# Interface edits in a minibinder against an organic solvent tolerance-like domain

The target is an organic solvent tolerance-like N-terminal domain-containing protein from candidate-phyla bacteria, possibly only one domain of it.

Target sequence: MNKMNKVKLSVYLFSVAGIVLFSGCVKSDNQYDITPVNTAHIERPDLIEKTFTKSDGTVVKLQTSSSRKVKNKHANIRTNQKFENVKESTLVIESGITEITEYIKESTITVKNGATLKTPYLKKSKVIVEKGGNLEVSERIKDSEIILFNAEDFSVRPSDQDKNSVIRIK

Starting binder sequence: ETLEEYISRRIREALRLQDENEGSPKYERYEEHIERLEEAKEFARAAGDDEEILQQLHEEINRAYAELED

Structure prediction before any mutation:
């Protein structure tokens, strides 16, 4: 993997955004579409660091970014994305495949025509699948509402769905 | 199974255990544990193929789980 690809992926979470109309000088990632072309306007992600001491006394300091997580964001997604988890967010997936590798929690996500959302675990969330969108949930649904405008657009449905979860076909 | 894959599996396991403890003080402890696992996964990724650092992370995860079970 080259570093430019990693940075583009990281930045898809945010940066930046202002209000839709461009108050672009505000550039809060809560108001901007996440796209790879806009990486130069992204706010710096939070860096985390940890120090390890090896058995030979060598001290190693690792620094990394949590940019694969989406938390407390309001964003439109138009390109292929891969995140680890989504929390407390409102997302509109307008096109492309958005893959979540761990879980979605406490979020509202709309999947538009031609877009795909994939996640193993959906918890305390609402997903709206417009006609021609595609939803895949592979492991578990808990305390969640899924609204389908075409029943076939929920293409992978897990066997583990709790009684408090509701799937509505409109 | 890589350490990243192991941690991902443990995160999903912790989510299910958290669900079983809804309404109890353990719910919040599982929330904190999941966040700790997520950070450990980031450092497992950053460590690359450094087996000693990966082993230290693995041991840290196991200790954290033992603390939850008491």
């Amino acid at each position: 993997m080259n570093k430019m690809n990693k940075v583009k992926l990281s930045v898809y979470l945010f940066s930046v955004a202002g209000i839709v109309l461009f108050s672009g000088c505000v550039k809060s990632d809560n108001q901007y579409d996440i796209t790879p072309v806009n990486t130069a306007h992204i706010e710096r992600p939070d860096l985390i660091e940890k120090t390890f001491t090896k058995s030979d006394g060598t001290v190693v300091k690792l620094q990394t970014s949590s940019s694969r997580k989406v938390k407390n964001k309001h964003a439109n997604i138009r390109t292929n994305q891969k995140f680890e988890n989504v929390k407390e967010s409102t997302l509109v997936i307008e096109s492309g495949i958005t893959e979540i590798t761990e879980y979605i929690k406490e979020s509202t996500i709309t999947v538009k025509n031609g877009a795909t959302l994939k996640t193993p675990y959906l918890k305390k969330s609402k997903v709206i699948v417009e006609k021609g969108g595609n939803l895949e949930v592979s492991e578990r649904i808990k305390d969640s509402e899924i609204i389908l405008f075409n029943a076939e657009d929920f293409s992978v449905r897990p066997s583990d769905q709790d009684k408090n979860s509701v799937i509505r076909i409109k | 199974e890589t350490l990243e894959e192991y941690i991902s599996r443990r995160i999903r396991e912790a989510l299910r255990l958290q669900d079983e403890n809804e309404g109890s003080p353990k719910y919040e402890r599982y929330e904190e544990h999941i966040e700790r696992l997520e950070e450990a996964k980031e450092f497992a990724r950053a460590a690359g193929d450094d087996e000693e650092i990966l082993q230290q992370l693995h041991e840290e995860i196991n200790r954290a789980y033992a603390e939850l079970e008491d």

Nothing here has been assayed: all structures and effects on binding are computed predictions.

## E38K + K41Y

In the binder's second helix, E38 forms salt bridges with target K69 and K87 and hydrogen bonds with N85 and Y103, while K41 pairs with target E84 and E102. This variant's predicted engagement with the target fades sharply. No reliable binding pose emerges, probably because a lysine now faces lysines and the tyrosine offers the glutamates no charge. The starting sequence remains the working design.

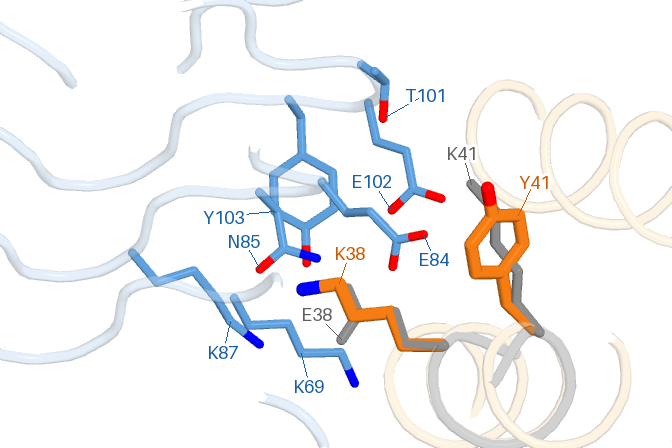
E38K + K41Y overlaid on the earlier pose near target K69, E84, K87 and E102, with old side chains gray, new ones orange and target residues blue. Dashes in these pictures mark polar contacts in a single prediction; the text follows the consensus of the predictions, so the two can differ.

## F43L + E52D

Binder F43, in helix 2, rests on target I48, E49, K50, L62 and T64; E52, in helix 3, touches target K54 and hydrogen-bonds to S55. Computationally, this variant binds comparably to the working design. Leucine reaches only I48 and K50, while aspartate keeps the S55 bonds, suggesting that both sites tolerate smaller side chains of similar chemistry. Neither edit is kept.

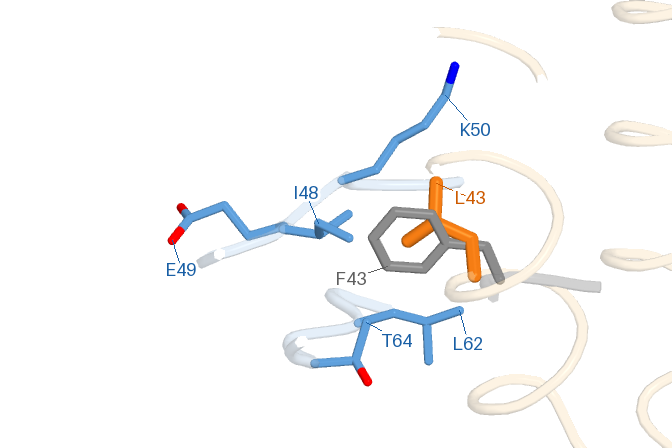
F43L beside target I48, K50, L62 and T64.

## E31R + E52D

E52D recurs at the target S55 contact, with an edit to binder E31, which pairs with target K105 from helix 2. With these edits, the binder is predicted to bind less tightly. R31 finds no lasting partner, whereas D52 retains its hydrogen bonds. The charge reversal opposite K105 is the likelier cause, and the pair is dropped.

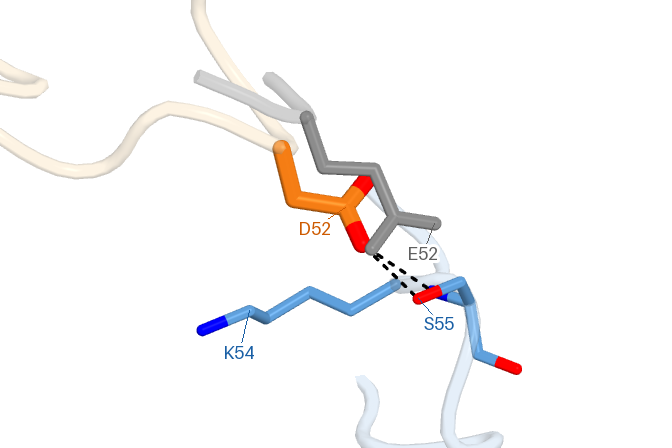
E52D beside target K54 and S55.

## I34Y + R45I + A47L + E52S

Binder I34 lies against target Y103, R45 pairs with E84 alongside R68, A47 grazes L62, and E52 bonds to S55. Against the working design, this set is predicted to leave a much poorer binder. The pose shifts. Y34 adds a hydrogen bond to target K105 and L47 settles against L62, but I45 and S52 lose their polar contacts, which may outweigh those gains. The set is discarded.

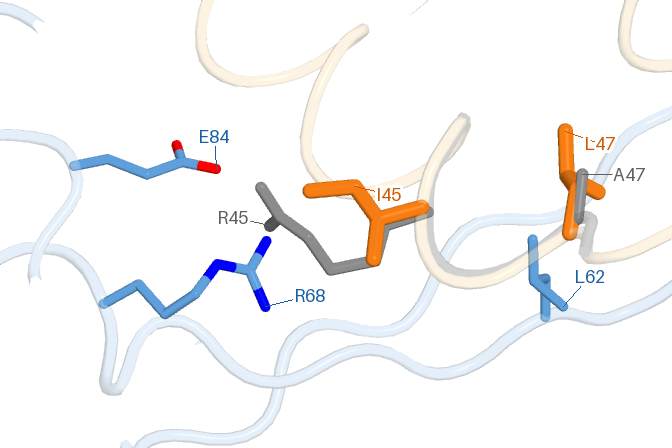
R45I + A47L near target L62, R68 and E84, with the old binder overlaid on the new pose.

## R12G + R16K + A46L + A47I

In helix 1, binder R12 touches target P120 and pairs with E139, and R16 lies against R140. A46 and, marginally, A47 meet target L62. Our model suggests that these edits hinder recognition of the target. L46 and I47 extend the packing to target T64 and F52, but G12 loses contact and K16 only brushes the surface. Glycine may also destabilize the helix. None is retained.

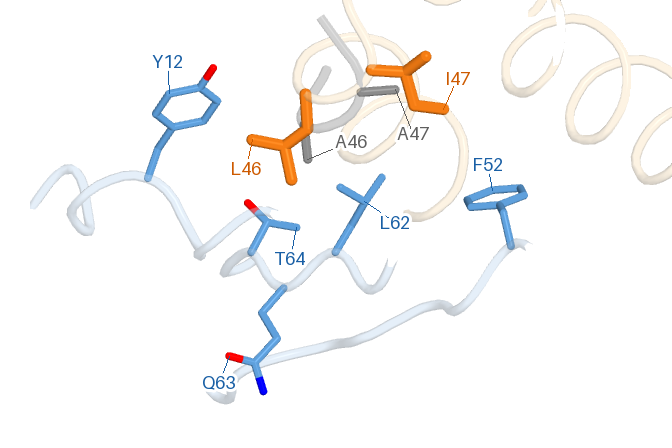
A46L + A47I beside target F52, L62 and T64.

## R12N + R16Y

These edits replace the same binder arginines, which contact target P120, E139 and R140. The variant's engagement is predicted to fade greatly. It has no dependable pose, so contacts cannot explain the result, though losing two positive charges and the E139 pairing is a plausible cause. The working design stands.

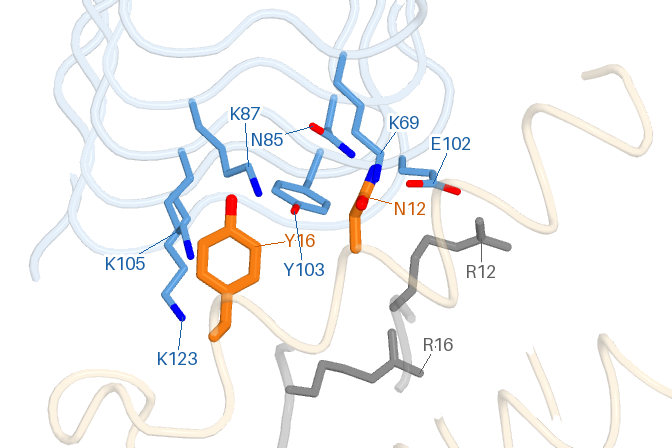
R12N + R16Y overlaid on the earlier pose, with target E102, Y103, K105 and K123 drawn.

## R45Y + D50F

Binder R45 forms a salt bridge with target E84, and D50, in the loop after helix 2, forms one with target K54. Computationally, the variant compares unfavorably with the working design. Y45 still touches target R68 and hydrogen-bonds to E84, but F50 has no stable partner and the pose moves. The aromatic rings apparently cannot replace the two ion pairs, and neither is kept.

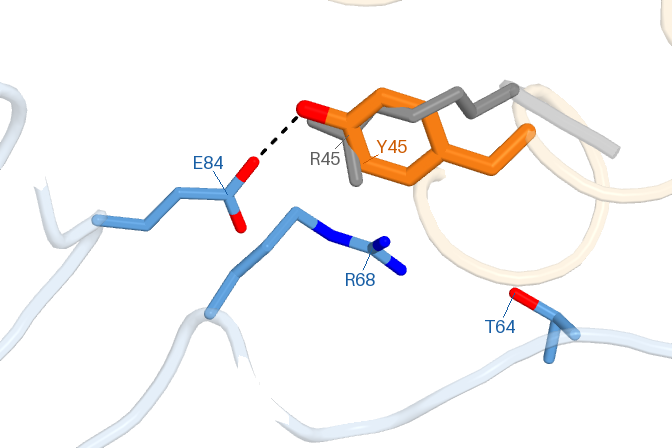
R45Y beside target T64, R68 and E84.

## L15E + R45V

Binder L15, in helix 1, packs against target Y103 and Y121, and R45 contacts target R68 and E84. With this pair, the binder is expected to hold the target less tightly. E15 keeps only Y121, V45 loses contact, and nearby links to target K123, K124 and K142 disappear. A carboxylate probably suits the tyrosine patch poorly, though the lost E84 pairing may contribute. Both edits are dropped.

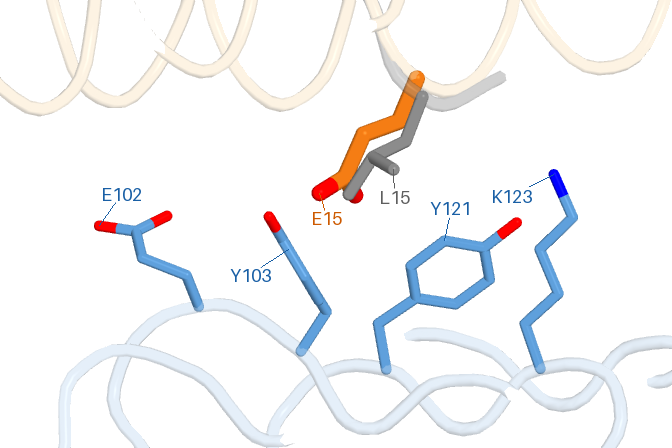
L15E beside target Y103, Y121 and K123.

## R16K + Q18K + D19S + K41R

Binder D19 pairs with target K123 and R140, hydrogen-bonds to Y121 and touches K142. R16 contacts target R140, Q18 bonds to K123, and K41 pairs with E84 and E102. These edits are predicted to leave a far poorer binder. R41 preserves both salt bridges, but K16 disengages, S19 keeps only a hydrogen bond to R140, and K18 sits near target K105 and K123. The set, which is not kept, likely makes helix 1 too positive for this basic patch.

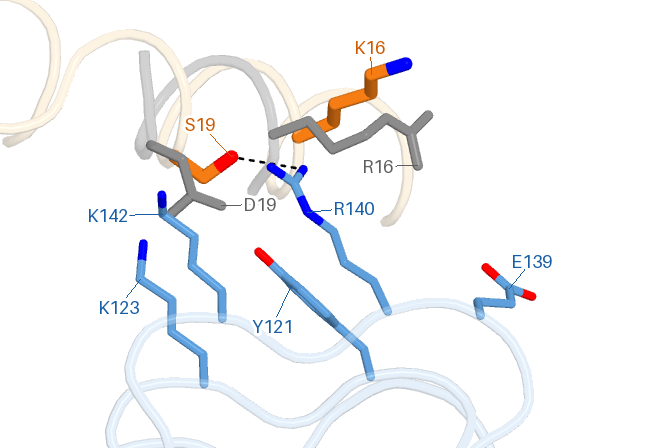
D19S + R16K near target Y121, K123, R140 and K142.

## D19Y + E42R

Binder D19 engages target Y121, K123, R140 and K142, while E42, in helix 2, touches target I48 near the like-charged E84. The model suggests that this pair impairs recognition. R42 gains a salt bridge with E84 and contacts along target T64 to S67, but Y19 merely rests on K123 and K124. Losing the charge at 19 probably outweighs the gain, and the working design is unchanged.

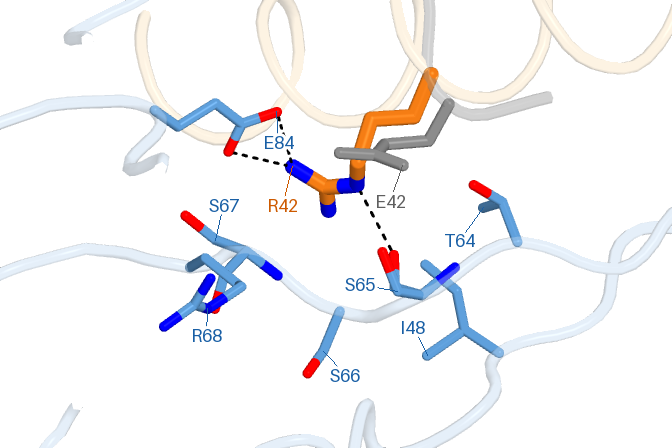
E42R beside target T64, S65, S66 and E84.

## E39V + E42D + E52D + D70Q

Binder E39 grazes target I48 and K69, E42 touches I48, E52 bonds to S55, and the terminal D70 has no regular contact. This variant's predicted engagement intensifies. D42 pairs with target K69, which loses its salt bridge to binder E38, and makes a backbone hydrogen bond with target T64. V39 only skims I48, D52 keeps its bonds and Q70 stays free. The shorter acid at 42 may fit better, although no variant isolates it. All four edits enter the working design.

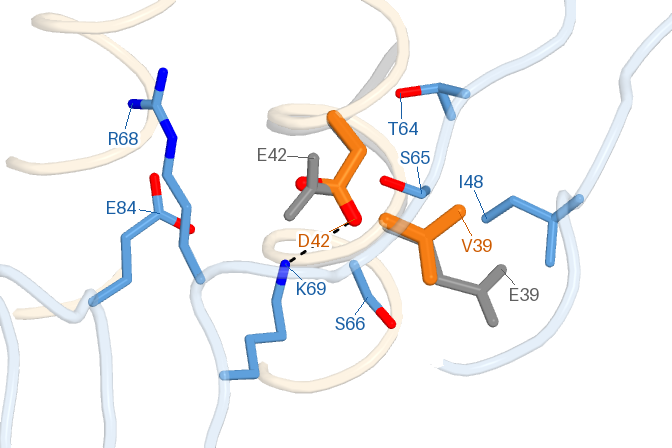
E42D + E39V near target I48, T64, K69 and E84.

## E20A + D52E

Binder E20, in helix 1, makes no sustained target contact, and D52 touches target K54 and bonds to S55. Computationally, the variant binds about as well as the working design. A20 is also free, and E52 keeps the S55 bonds, so either acid seems to serve at 52. Neither edit is adopted.

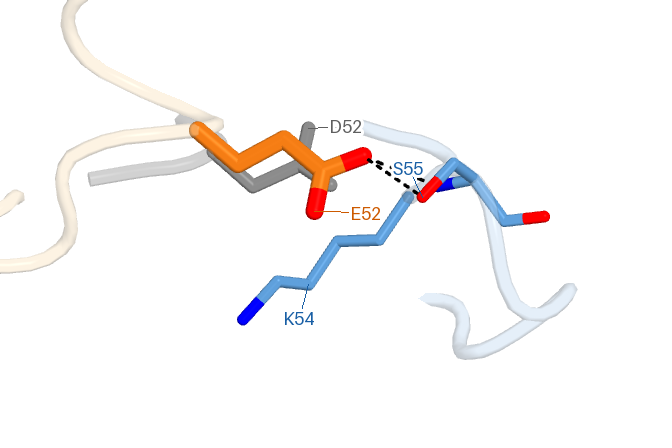
D52E beside target K54 and S55.

## I11W + D19K + K41R + F43W

Binder I11 touches target Y103, D19 pairs with K123 and R140, K41 pairs with E84 and E102, and F43 covers the patch around I48 and L62. With these edits, the binder is predicted to bind much less tightly. Both tryptophans add contacts, but the pose shifts and binder L15 leaves its tyrosines. K19 reaches target D160 yet sits near R140, and R41 nears target K69. Repulsion and extra bulk may both contribute, and the set is discarded.

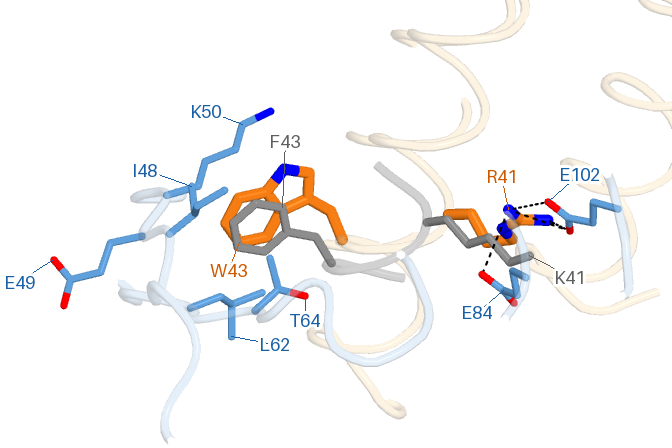
F43W + K41R near target I48, L62, E84 and E102.

## E38T + K41Q

Binder E38 now pairs with target K87, bonds to N85 and Y103, and lies close to the like-charged E102. K41 bridges target E84 and E102. Against the working design, these edits are predicted to yield a better binder. T38 makes only glancing contacts and Q41 hydrogen-bonds to E102, while binder R12 gains contacts with target T101, E102 and Y121. Neutral side chains may ease repulsion in this patch of mixed charge. Both edits are carried forward.

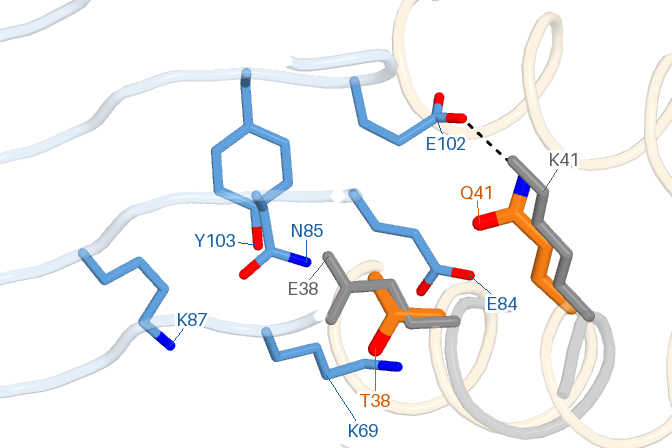
E38T + K41Q near target K69, E84, K87 and E102.

## L15F + T38E

Binder L15 sits on target Y103 and Y121, and T38 lightly touches target K69, E84, N85 and Y103. Our model suggests that the pair enhances recognition. F15 spans both tyrosines plus target K105 and K123, plausibly because its broad ring covers more of this surface. E38 recovers its bonds to K87, N85 and Y103, and binder Q41 gains one to target K69. The two edits' shares cannot be separated, and both join the working design.

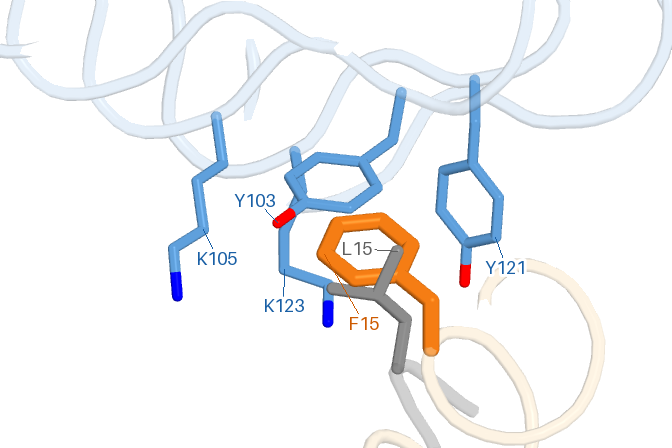
L15F beside target Y103, K105, Y121 and K123.

## E38I + D50F

Binder E38 bonds to target N85, K87 and Y103, and D50 pairs with target K54. The variant's predicted engagement drops steeply. I38 makes only slight contacts, and F50 trades its salt bridge for packing on target K8. Since threonine is tolerated at 38, lost charge there is an incomplete explanation; a wholly nonpolar side chain, or the loss at 50, may matter more. Neither edit is kept.

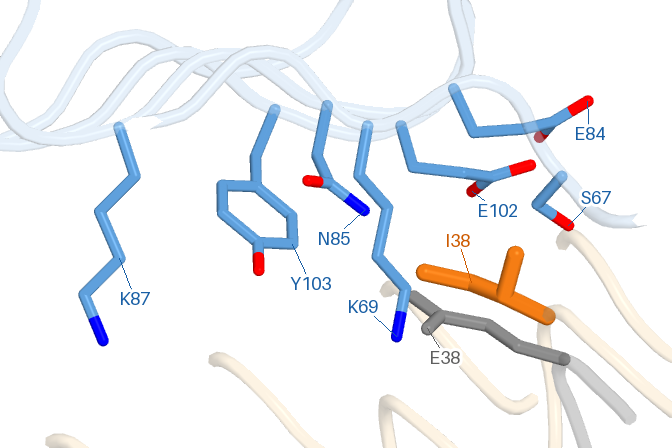
E38I beside target K69, N85, K87 and Y103.

## R16E + D42S

Binder R16 now pairs with target D160 while lying against R140, and D42 engages target K69 and T64. Computationally, this variant binds far less favorably than the working design. No pose is well defined. E16 could repel D160, and serine cannot form a salt bridge with K69, so two anchors may be lost together. The pair is dropped.

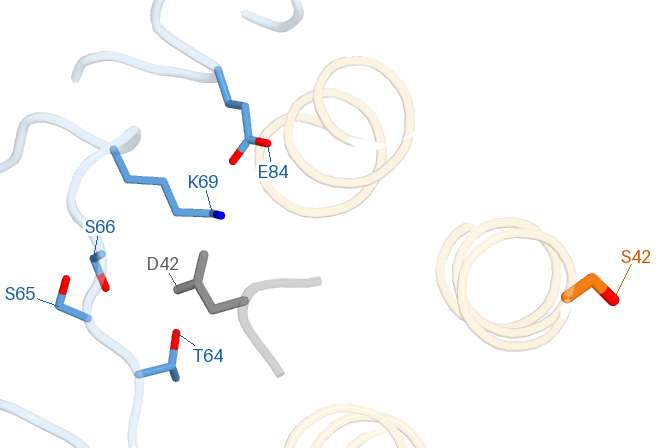
D42S overlaid on the earlier pose near target T64, K69 and E84.

## E13R + F15L + Q41K + D52E

Binder E13 has no persistent contact, F15 covers target Y103, K105, Y121 and K123, Q41 bonds to K69, E84 and E102, and D52 bonds to S55. With these edits, the binder is expected to bind much less tightly. L15 reaches only the tyrosines, K41 pairs with the glutamates but loses K69, R13 stays free and E52 keeps its bonds. The reversions at 15 and 41 are plausible causes, as is added positive charge. The working design stands.

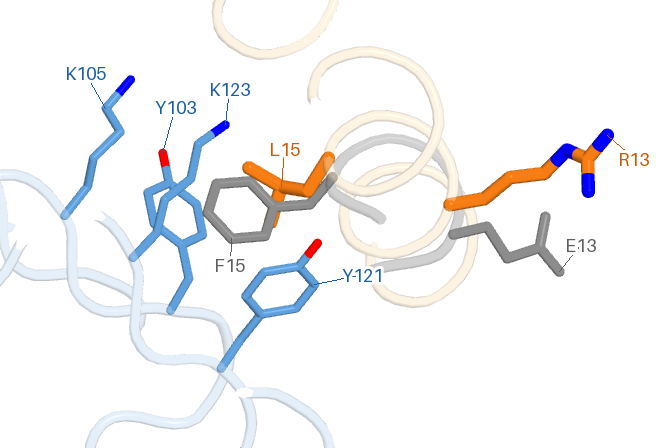
F15L + E13R, with target Y103, K105, Y121 and K123 drawn.

## R16N + D19E

Binder R16 pairs with target D160, and D19 with target K123 and R140. These edits are predicted to leave a far poorer binder. Without a reliable pose the cause is uncertain: asparagine cannot form the D160 salt bridge, and glutamate may be too long for the site at 19. Neither is retained.

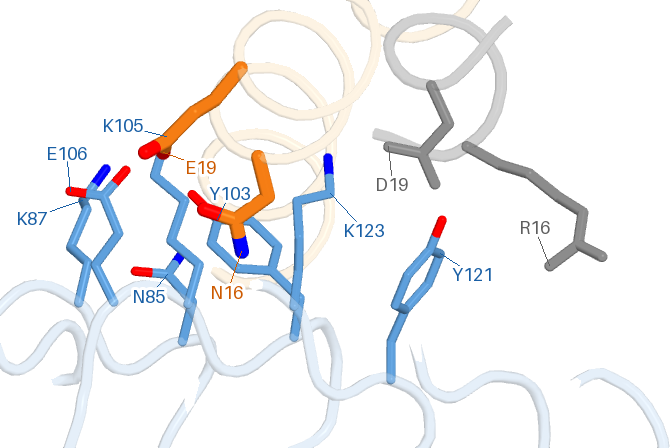
D19E + R16N overlaid on the earlier pose, with target K105, Y121 and K123 drawn.

## Final design

The best design carries L15F + E39V + K41Q + E42D + E52D + D70Q. It is predicted to bind far better than the starting design, with a confidently modelled interface.

Final binder sequence: ETLEEYISRRIREAFRLQDENEGSPKYERYEEHIERLEVAQDFARAAGDDEDILQQLHEEINRAYAELEQ

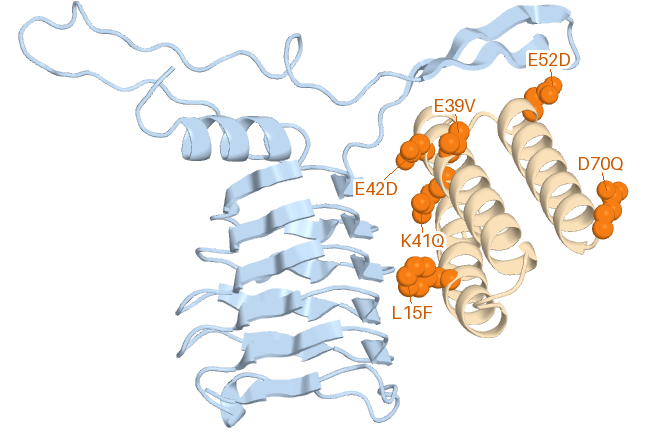
The final complex, with the target pale blue, the binder pale orange and side chains that differ from the start as orange spheres.

## What the predictions favor

Because edits always come in groups, each preference is an inference. On binder helix 1, the predictions favor phenylalanine at 15 over target Y103 and Y121, aspartate at 19 against K123 and R140, and arginines at 12 and 16, near target E102 and D160 respectively.

On helix 2, they favor glutamate at 31 for target K105, and a polar residue at 38, where the final glutamate meets N85, K87 and Y103. Neutral glutamine suits 41, between target K69, E84 and E102, with aspartate at 42 for K69 and arginine at 45 for E84. Position 43 suits a hydrophobic side chain over target I48, either phenylalanine or leucine. Farther along, aspartate at 50 pairs with target K54, either acid at 52 bonds to S55, and the unedited I53 and L57 cover target F52.

The predictions disfavor positive charge at binder positions 18, 19, 31 and 38, which face target lysines, and an acid at 15. They also disfavor replacing the charged residues at 19, 45 or 50 with hydrophobic or aromatic ones, even where packing is gained.